The target is ferrous iron transport protein A from Eubacteriales.

Target sequence: MNELIRLCDLQINKTAVVAEFCAGKMTQRINDLGIVEGSEITPVFIAPFGDPVAYSVKHTLIALRRKDSRLILVRCEDDI

Starting antibody Fv, numbered sequentially along each chain: VH: EVQLVESGGGLVQPGGSLRLSCAASGFTISSFYMHWVRQAPGKGLEWVASIHSGSGDISYADSVKGRFTISADTSKNTAYLQMNSLRAEDTAVYYCARIMNFTGPSEEDKKLYWGQGTLVTVSS VL: DIQMTQSPSSLSASVGDRVTITCRASQSIGNFLAWYQQKPGKAPKLLIYSASTLDSGVPSRFSGSRSGTDFTLTISSLQPEDFATYYCQQSYDTPYTFGQGTKVEIK

Predicted complex (target, then binder):
Amino acid sequence: MNELIRLCDLQINKTAVVAEFCAGKMTQRINDLGIVEGSEITPVFIAPFGDPVAYSVKHTLIALRRKDSRLILVRCEDDI
Amino acid sequence: EVQLVESGGGLVQPGGSLRLSCAASGFTISSFYMHWVRQAPGKGLEWVASIHSGSGDISYADSVKGRFTISADTSKNTAYLQMNSLRAEDTAVYYCARIMNFTGPSEEDKKLYWGQGTLVTVSS
Amino acid sequence: DIQMTQSPSSLSASVGDRVTITCRASQSIGNFLAWYQQKPGKAPKLLIYSASTLDSGVPSRFSGSRSGTDFTLTISSLQPEDFATYYCQQSYDTPYTFGQGTKVEIK
Repeated sequence: MNELIRLCDLQINKTAVVAEFCAGKMTQRINDLGIVEGSEITPVFIAPFGDPVAYSVKHTLIALRRKDSRLILVRCEDDI
Repeated sequence: EVQLVESGGGLVQPGGSLRLSCAASGFTISSFYMHWVRQAPGKGLEWVASIHSGSGDISYADSVKGRFTISADTSKNTAYLQMNSLRAEDTAVYYCARIMNFTGPSEEDKKLYWGQGTLVTVSS
Repeated sequence: DIQMTQSPSSLSASVGDRVTITCRASQSIGNFLAWYQQKPGKAPKLLIYSASTLDSGVPSRFSGSRSGTDFTLTISSLQPEDFATYYCQQSYDTPYTFGQGTKVEIK
């Protein structure tokens, strides 16, 4: 059973699939970056002082602040 | 070459005011988060405030809220820290820092830079 | 606020020693942790971000690791230029708090 976790809690270099948004009006801004339900997303770099974290989506780097990434729920596939 | 130069420190009495400047060169300030971090003599590091002047995002530590104002003037490529109602516990070296932007086009965009620091002494 | 408890507060070591510094967060912060080196009269220098990623130009004798809310900075073979004060810093949420520091001194 794969639980939903907040994107900001996803381990660096782990790939997950975007499942839900807790974002209200912010959902459209996130979608405009190319992050939609079903998108594979991987945190790659975490800046000092928290903002922003660089995420890989379709081989493009997208920066999200923690206040935004906490509003995105992702599902990690557990193959083992 | 990326450089940050702080200025405006000095000796001030409790209740007084100072304005610190962080003059930036080698990059456009509005593309980056800029932070102020302070260090009291012989003590550890304390985060004070941040600004992203491009997005208007601003944050403060609770210890300075209502007394300090961070700002930027993009035409001068300079960040500022206006410090009012100063207290003895505000005595510190104040550093400005530019946080990396991992989506930037150059390798210099992906590095953290610090200024040299400017000393603020609040004493009767 | 997220408290960062760093230990030890100081240590004495010889060139060539393996040095380990630990930092514990008061709540889960994921990999949102950085390590800094600071020498007297100088600004801090970033060593490690994302808990375990070396900053560009940092020698490979430095490494970072995480176990839950415990974070470790390791210097595998201490060099003369490594005598400094080291700070951890959580980058999870404001205020971005630092540990109290660990002073590494020559024995």

All structures and binding effects described here are computational predictions rather than measurements.

## Trial 1: VL Ser91Arg

The binder is altered by VL Ser91Arg, and its predicted grip on the target is thereby loosened. In the starting design, which is the first baseline, this CDR-L3 serine lies against target Pro48 and Phe49 and shares a backbone hydrogen bond with target Gly50. The variant cannot be placed reliably on the target, so its contacts are unknown, but arginine may be too large for the site.

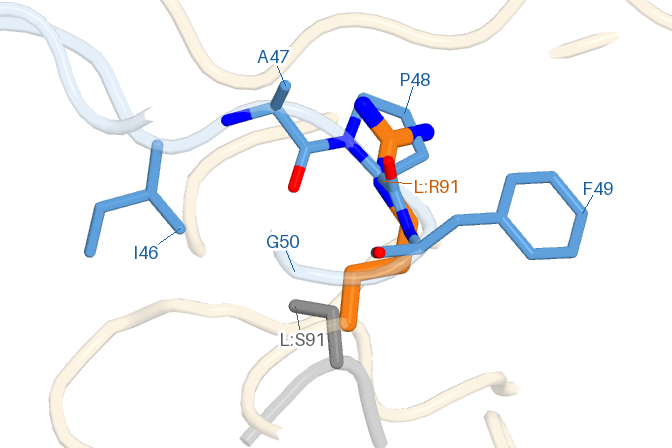
VL Ser91Arg overlaid on the baseline pose, with the old side chain in gray, the new one in orange and target Ile46 to Gly50 in blue. Here and below, any dashes link polar atoms that lie close in one sampled model; the text counts only contacts that most of the models share.

## Trial 2: VH Thr103Leu

If VH Thr103Leu is introduced, binding is predicted to stay about the same. The CDR-H3 threonine touches target Leu61, Ile62 and Ala63, whereas leucine reaches only Leu61 and Ala63. Extra hydrophobic bulk seems to offer no advantage on this strand, and the baseline keeps threonine.

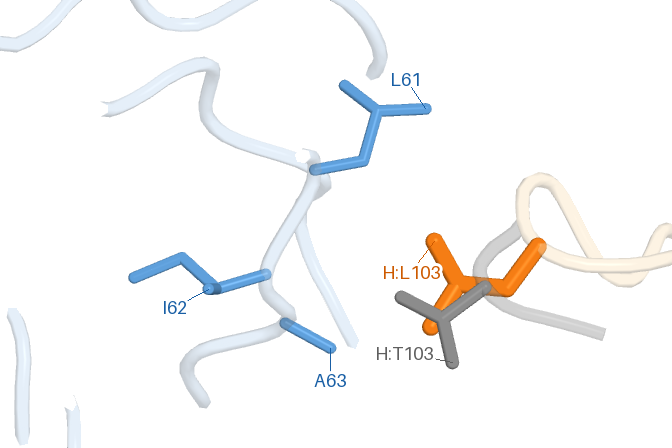
VH Thr103Leu beside target Leu61, Ile62 and Ala63.

## Trial 3: VH Leu112Asp

For the VH Leu112Asp variant, binding is expected to be weaker than the baseline's. The CDR-H3 leucine rests on target Pro48, while the variant yields no dependable model of the complex. A carboxylate is costly to strip of water and probably makes a poor partner for the nonpolar proline ring. Leucine stays.

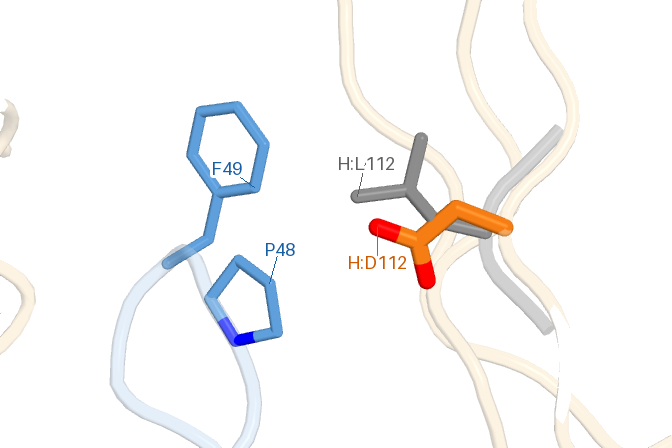
VH Leu112Asp overlaid on the baseline pose, with target Pro48 and Phe49.

## Trial 4: VL Tyr92Val

With VL Tyr92Val in place, predicted binding is weaker than for the baseline. The CDR-L3 tyrosine hydrogen-bonds to target Asp9 and Arg66, lies against Arg66 and also bonds to it through the backbone. The variant's placement is uncertain, but valine has neither the reach nor the hydroxyl to reproduce the side-chain bonds, which may explain the loss. Tyrosine is retained.

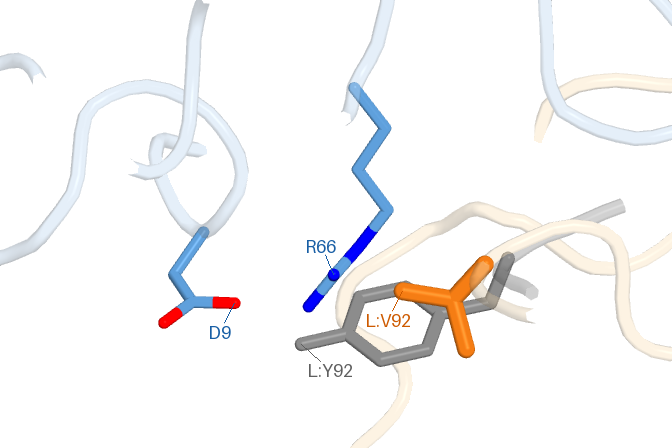
VL Tyr92Val with target Asp9 and Arg66.

## Trial 5: VL Asn31Asp

The predicted effect of VL Asn31Asp on binding is positive. At this CDR-L1 position, both residues touch Ile12 in a target loop. Elsewhere, VH Ser55 gains a hydrogen bond to target Arg65, and VL Tyr96 loses its bond to the backbone of target Phe49. The substitution adds negative charge with little change in shape, and the contacts do not clearly explain the gain. The variant becomes the baseline.

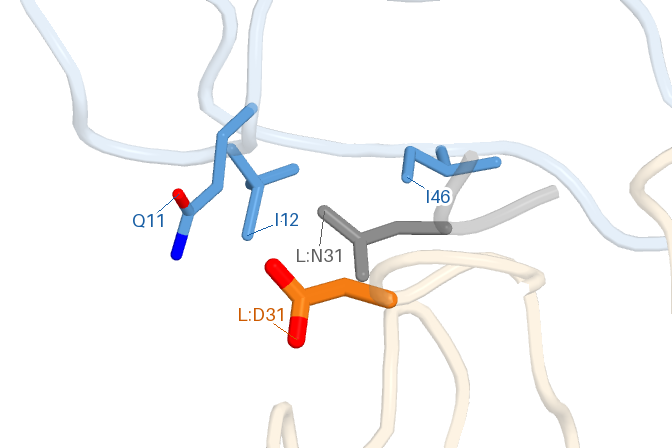
VL Asn31Asp near target Gln11, Ile12 and Ile46.

## Trial 6: VH Phe102Thr

Altering the binder by VH Phe102Thr loosens its modelled grip on the target. The CDR-H3 phenylalanine covers target Phe45, Ile46, Ala47 and Ala54, whereas threonine meets only Pro52. VL Asp31 and Ser50 gain contacts around target Ile12, but the links from VH Ser55, Asp57 and Met100 to target Arg65, Lys67 and Pro48, respectively, disappear. A small polar residue probably leaves the hydrophobic patch poorly covered. The baseline is unchanged.

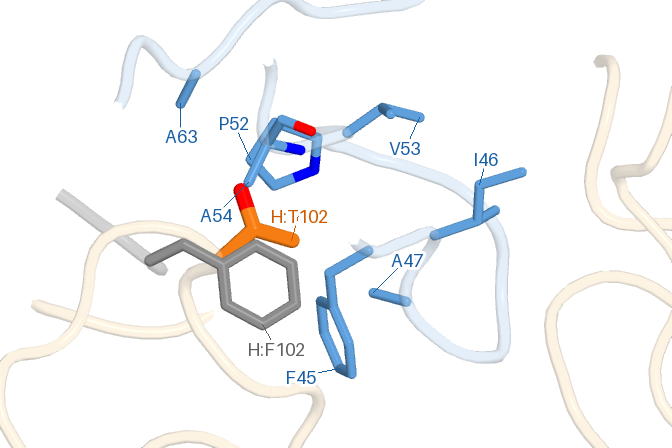
VH Phe102Thr with target Phe45, Ile46, Ala47, Pro52 and Ala54.

## Trial 7: VL Ser91Ile

If VL Ser91Ile is introduced, binding is predicted to weaken greatly. Serine sits close against the target's Pro48 to Gly50 loop, and no trustworthy arrangement emerges with isoleucine. Since both a charged and a hydrophobic replacement fare worse, limited space is a plausible common cause, perhaps aggravated by isoleucine's branching near the backbone. Serine remains.

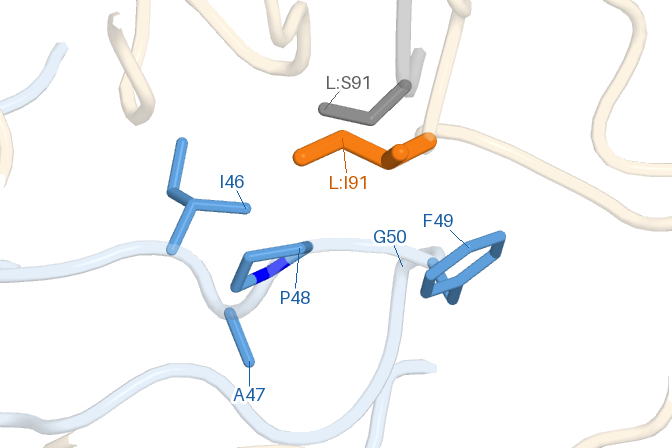
VL Ser91Ile alongside target Ile46 to Gly50.

## Trial 8: VH Phe102Pro

The VH Phe102Pro variant is expected to bind more weakly than the baseline. Proline keeps contact with target Phe45 and Ala54 and adds Pro52, but gives up Ile46 and Ala47. Among other shifts, VH Met100 reaches target Phe45, while VH Thr103 and Leu112 part from target Ile62 and Pro48. Together with the threonine result, this suggests that the patch favors a broad nonpolar side chain. Phenylalanine is kept.

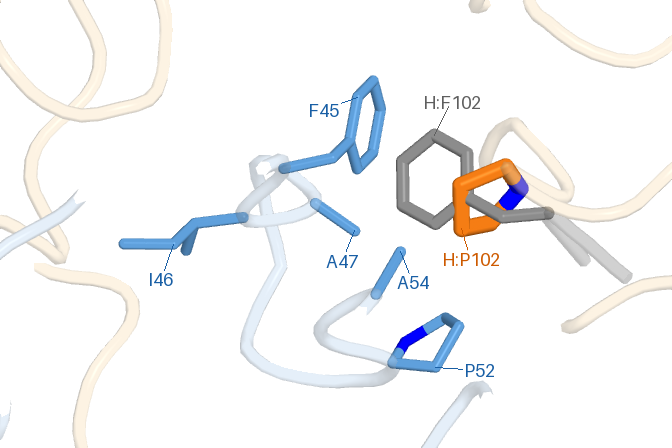
VH Phe102Pro against target Phe45, Ile46, Ala47, Pro52 and Ala54.

## Trial 9: VH Leu112Ser

With VH Leu112Ser in place, computed binding is far weaker than for the baseline. The variant's pose is too uncertain to show what replaces leucine's contact with target Pro48. Serine is neutral, so charge alone cannot account for both losses at this position; the removal of hydrophobic bulk could. The substitution is not carried forward.

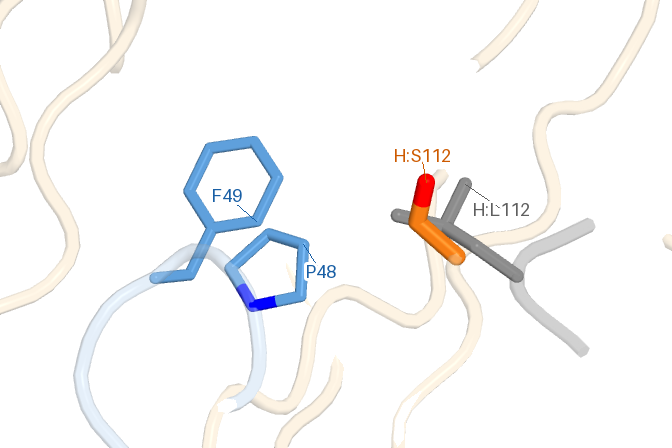
VH Leu112Ser overlaid on the baseline pose, with target Pro48 and Phe49.

## Trial 10: VH Tyr33Asp

The computed effect of VH Tyr33Asp on binding is positive. The CDR-H1 tyrosine hydrogen-bonds to target Asp51 and leans on Asp51 and Arg65, whereas aspartate forms a salt bridge with Arg65. VH His52 now touches both target residues and hydrogen-bonds to the arginine. VH Ser55 and Asp57 lose their bonds to that arginine, and VH Leu112 loses contact with target Pro48. The new charge pairing, helped by the histidine, appears to outweigh these losses. This variant is the new baseline.

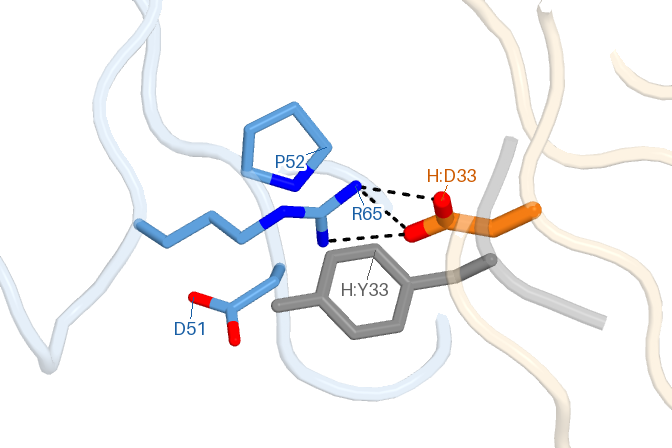
VH Tyr33Asp with target Asp51, Pro52 and Arg65.

## Trial 11: VL Tyr96Glu

The binder is altered by VL Tyr96Glu, and its predicted grip is thereby tightened. The CDR-L3 tyrosine contacts target Phe49 and Gly50, while glutamate contacts only Phe49. VH Leu112 returns to target Pro48, VL Phe32 reaches target Gly50, and VH His52 leaves target Asp51. VL Ser91 moves off target Pro48 and bonds to the Gly50 backbone through its side chain instead of its own backbone. Glutamate shows no salt bridge to the target, so the benefit may come from this repacking. The substitution joins the baseline.

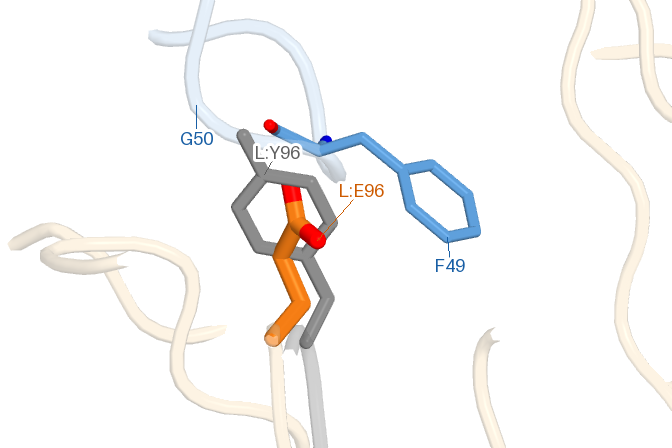
VL Tyr96Glu beside target Phe49 and Gly50.

## Trial 12: VL Thr53Val

If VL Thr53Val is introduced, modelled binding stays about the same. Both of these similarly shaped residues touch target Phe45 from CDR-L2, suggesting that a hydroxyl and a methyl serve equally well here. Threonine stays.

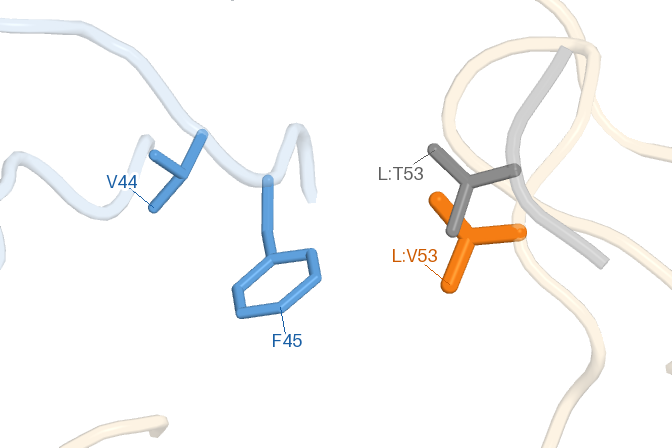
VL Thr53Val near target Val44 and Phe45.

## Trial 13: VL Tyr49Glu

For the VL Tyr49Glu variant, binding is expected to be weaker than the baseline's. This framework position still touches target Phe45, and VH Phe102 gains contact with target Val53. However, hydrogen bonds are lost from VH Ser53 to target Arg65 and from VL Ser91 to the backbone of target Gly50. A charged group probably suits the nonpolar Phe45 surface less well than an aromatic ring does. The baseline keeps tyrosine.

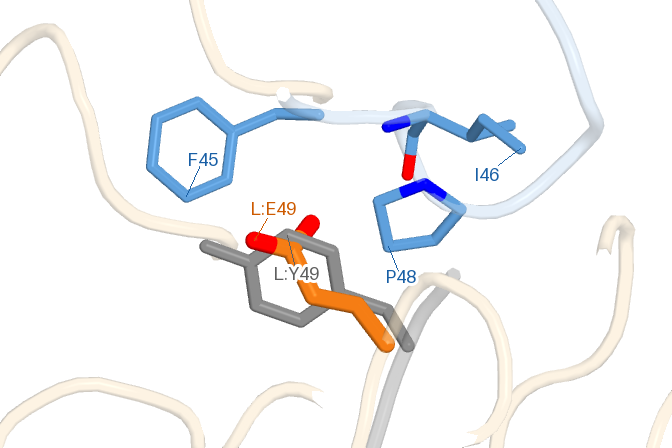
VL Tyr49Glu with target Phe45, Ile46 and Pro48.

## Trial 14: VH Ile99Leu

With VH Ile99Leu in place, predicted binding is much weaker than for the baseline. The CDR-H3 isoleucine contacts target Phe49, and leucine extends this to Ala47 and Pro48. Meanwhile, VH His52 and Ser53 lose hydrogen bonds to target Arg65, which gains a salt bridge with VH Asp57. Moving the side-chain branch may shift the target loop and disturb the network around the arginine, so wider local contact need not mean a better fit. Isoleucine is retained.

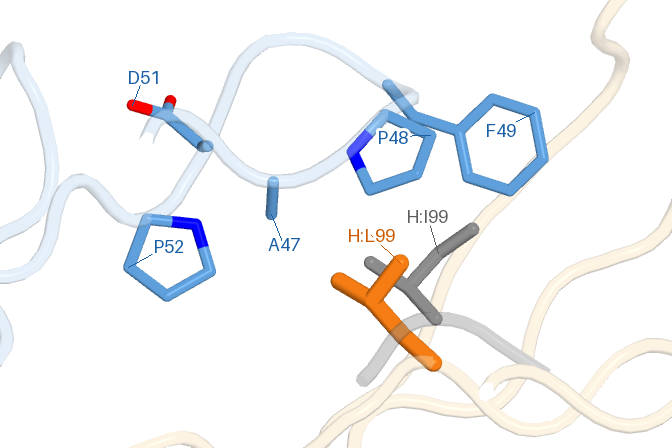
VH Ile99Leu with target Ala47, Pro48, Phe49, Asp51 and Pro52.

## Trial 15: VL Tyr49Phe

The predicted effect of VL Tyr49Phe on binding is neutral. The new ring preserves contact with target Phe45 and also meets Pro48. Set beside the glutamate result, this suggests that the ring matters more than its hydroxyl. The baseline is unchanged.

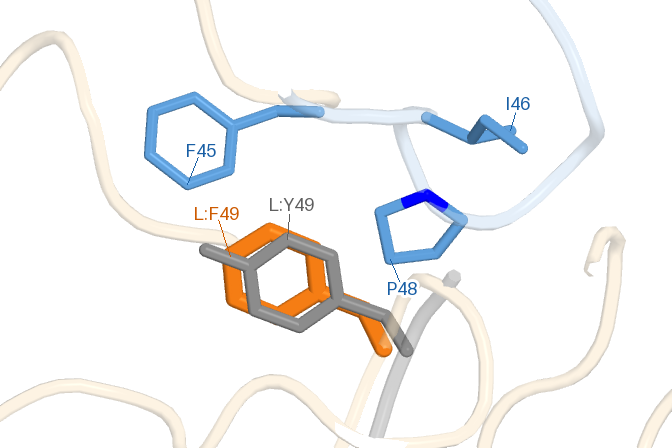
VL Tyr49Phe beside target Phe45, Ile46 and Pro48.

## Trial 16: VL Phe32Tyr

Altering the binder by VL Phe32Tyr tightens its computed grip on the target. The CDR-L1 ring still lies against target Ile46, Gly50 and Arg66, though no longer Val53, and it gains a hydrogen bond to the backbone of target Cys8. The added hydroxyl probably supplies a polar anchor at little cost in packing. The substitution is carried into the baseline.

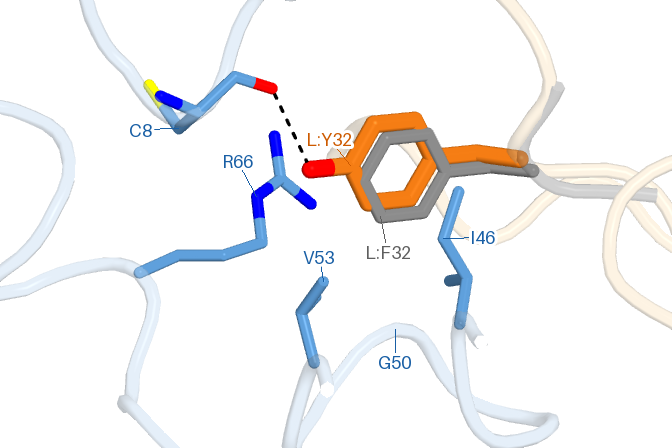
VL Phe32Tyr with target Cys8, Ile46, Gly50, Val53 and Arg66.

## Trial 17: VH Ser31Asn

If VH Ser31Asn is introduced, binding is expected to stay about the same. Neither residue makes lasting contact with the target from this CDR-H1 position, which is consistent with the outcome. Serine is kept.

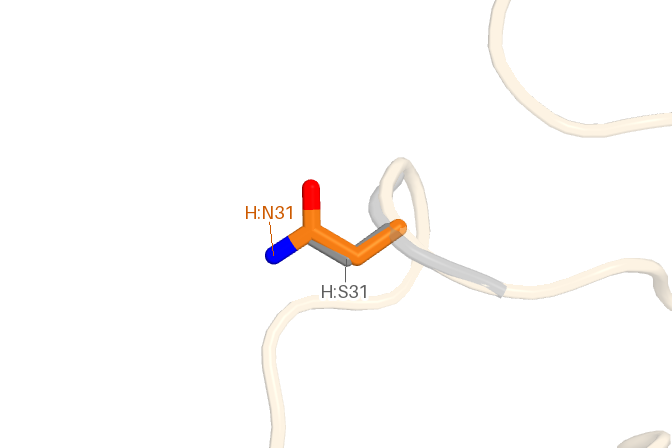
VH Ser31Asn, with no target residue near enough to be drawn.

## Final design

The best design carries VH Tyr33Asp together with VL Asn31Asp, Phe32Tyr and Tyr96Glu, and is predicted to bind far better than the starting Fv. Its interface is modelled with confidence.

Final sequence: VH: EVQLVESGGGLVQPGGSLRLSCAASGFTISSFDMHWVRQAPGKGLEWVASIHSGSGDISYADSVKGRFTISADTSKNTAYLQMNSLRAEDTAVYYCARIMNFTGPSEEDKKLYWGQGTLVTVSS VL: DIQMTQSPSSLSASVGDRVTITCRASQSIGDYLAWYQQKPGKAPKLLIYSASTLDSGVPSRFSGSRSGTDFTLTISSLQPEDFATYYCQQSYDTPETFGQGTKVEIK

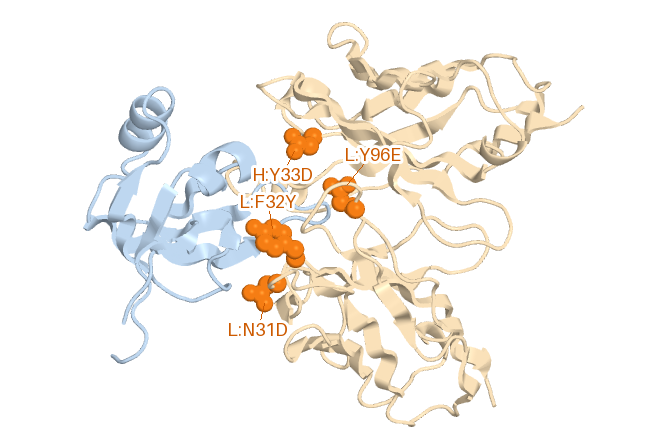
The final complex, with the target in pale blue, the binder in pale orange and the side chains that differ from the start as orange spheres.

## What the predictions favor

The predictions favor a close, largely hydrophobic fit around target Phe45 to Gly50. Target Phe49 sits between the chains, surrounded by VH His35, Val37, Trp47 and Ile99 and VL Gln89, Ser91, Glu96 and Phe98. Here the preferred residues are a small serine at VL 91, isoleucine over leucine at VH 99, and glutamate over tyrosine at VL 96. The adjoining nonpolar surface is best served by phenylalanine at VH 102, leucine at VH 112 and an aromatic ring at VL 49.

Around this core, they favor well-placed polar groups. VH Asp33 pairs with target Arg65, supported by VH His52 and Ser53, and VH Asp57 pairs with target Lys67. VL Asp31 and Tyr32 bond to the target backbone at Ile12 and Cys8, respectively, while VL Tyr92 engages target Asp9 and Arg66.

The modelled outcomes argue against enlarging VL Ser91, shrinking VH Phe102 or VL Tyr92, making VH Leu112 polar, changing the branching of VH Ile99, or placing an acidic residue at VL 49. The substitutions tried at VH 31, VH 103 and VL 53 make little predicted difference.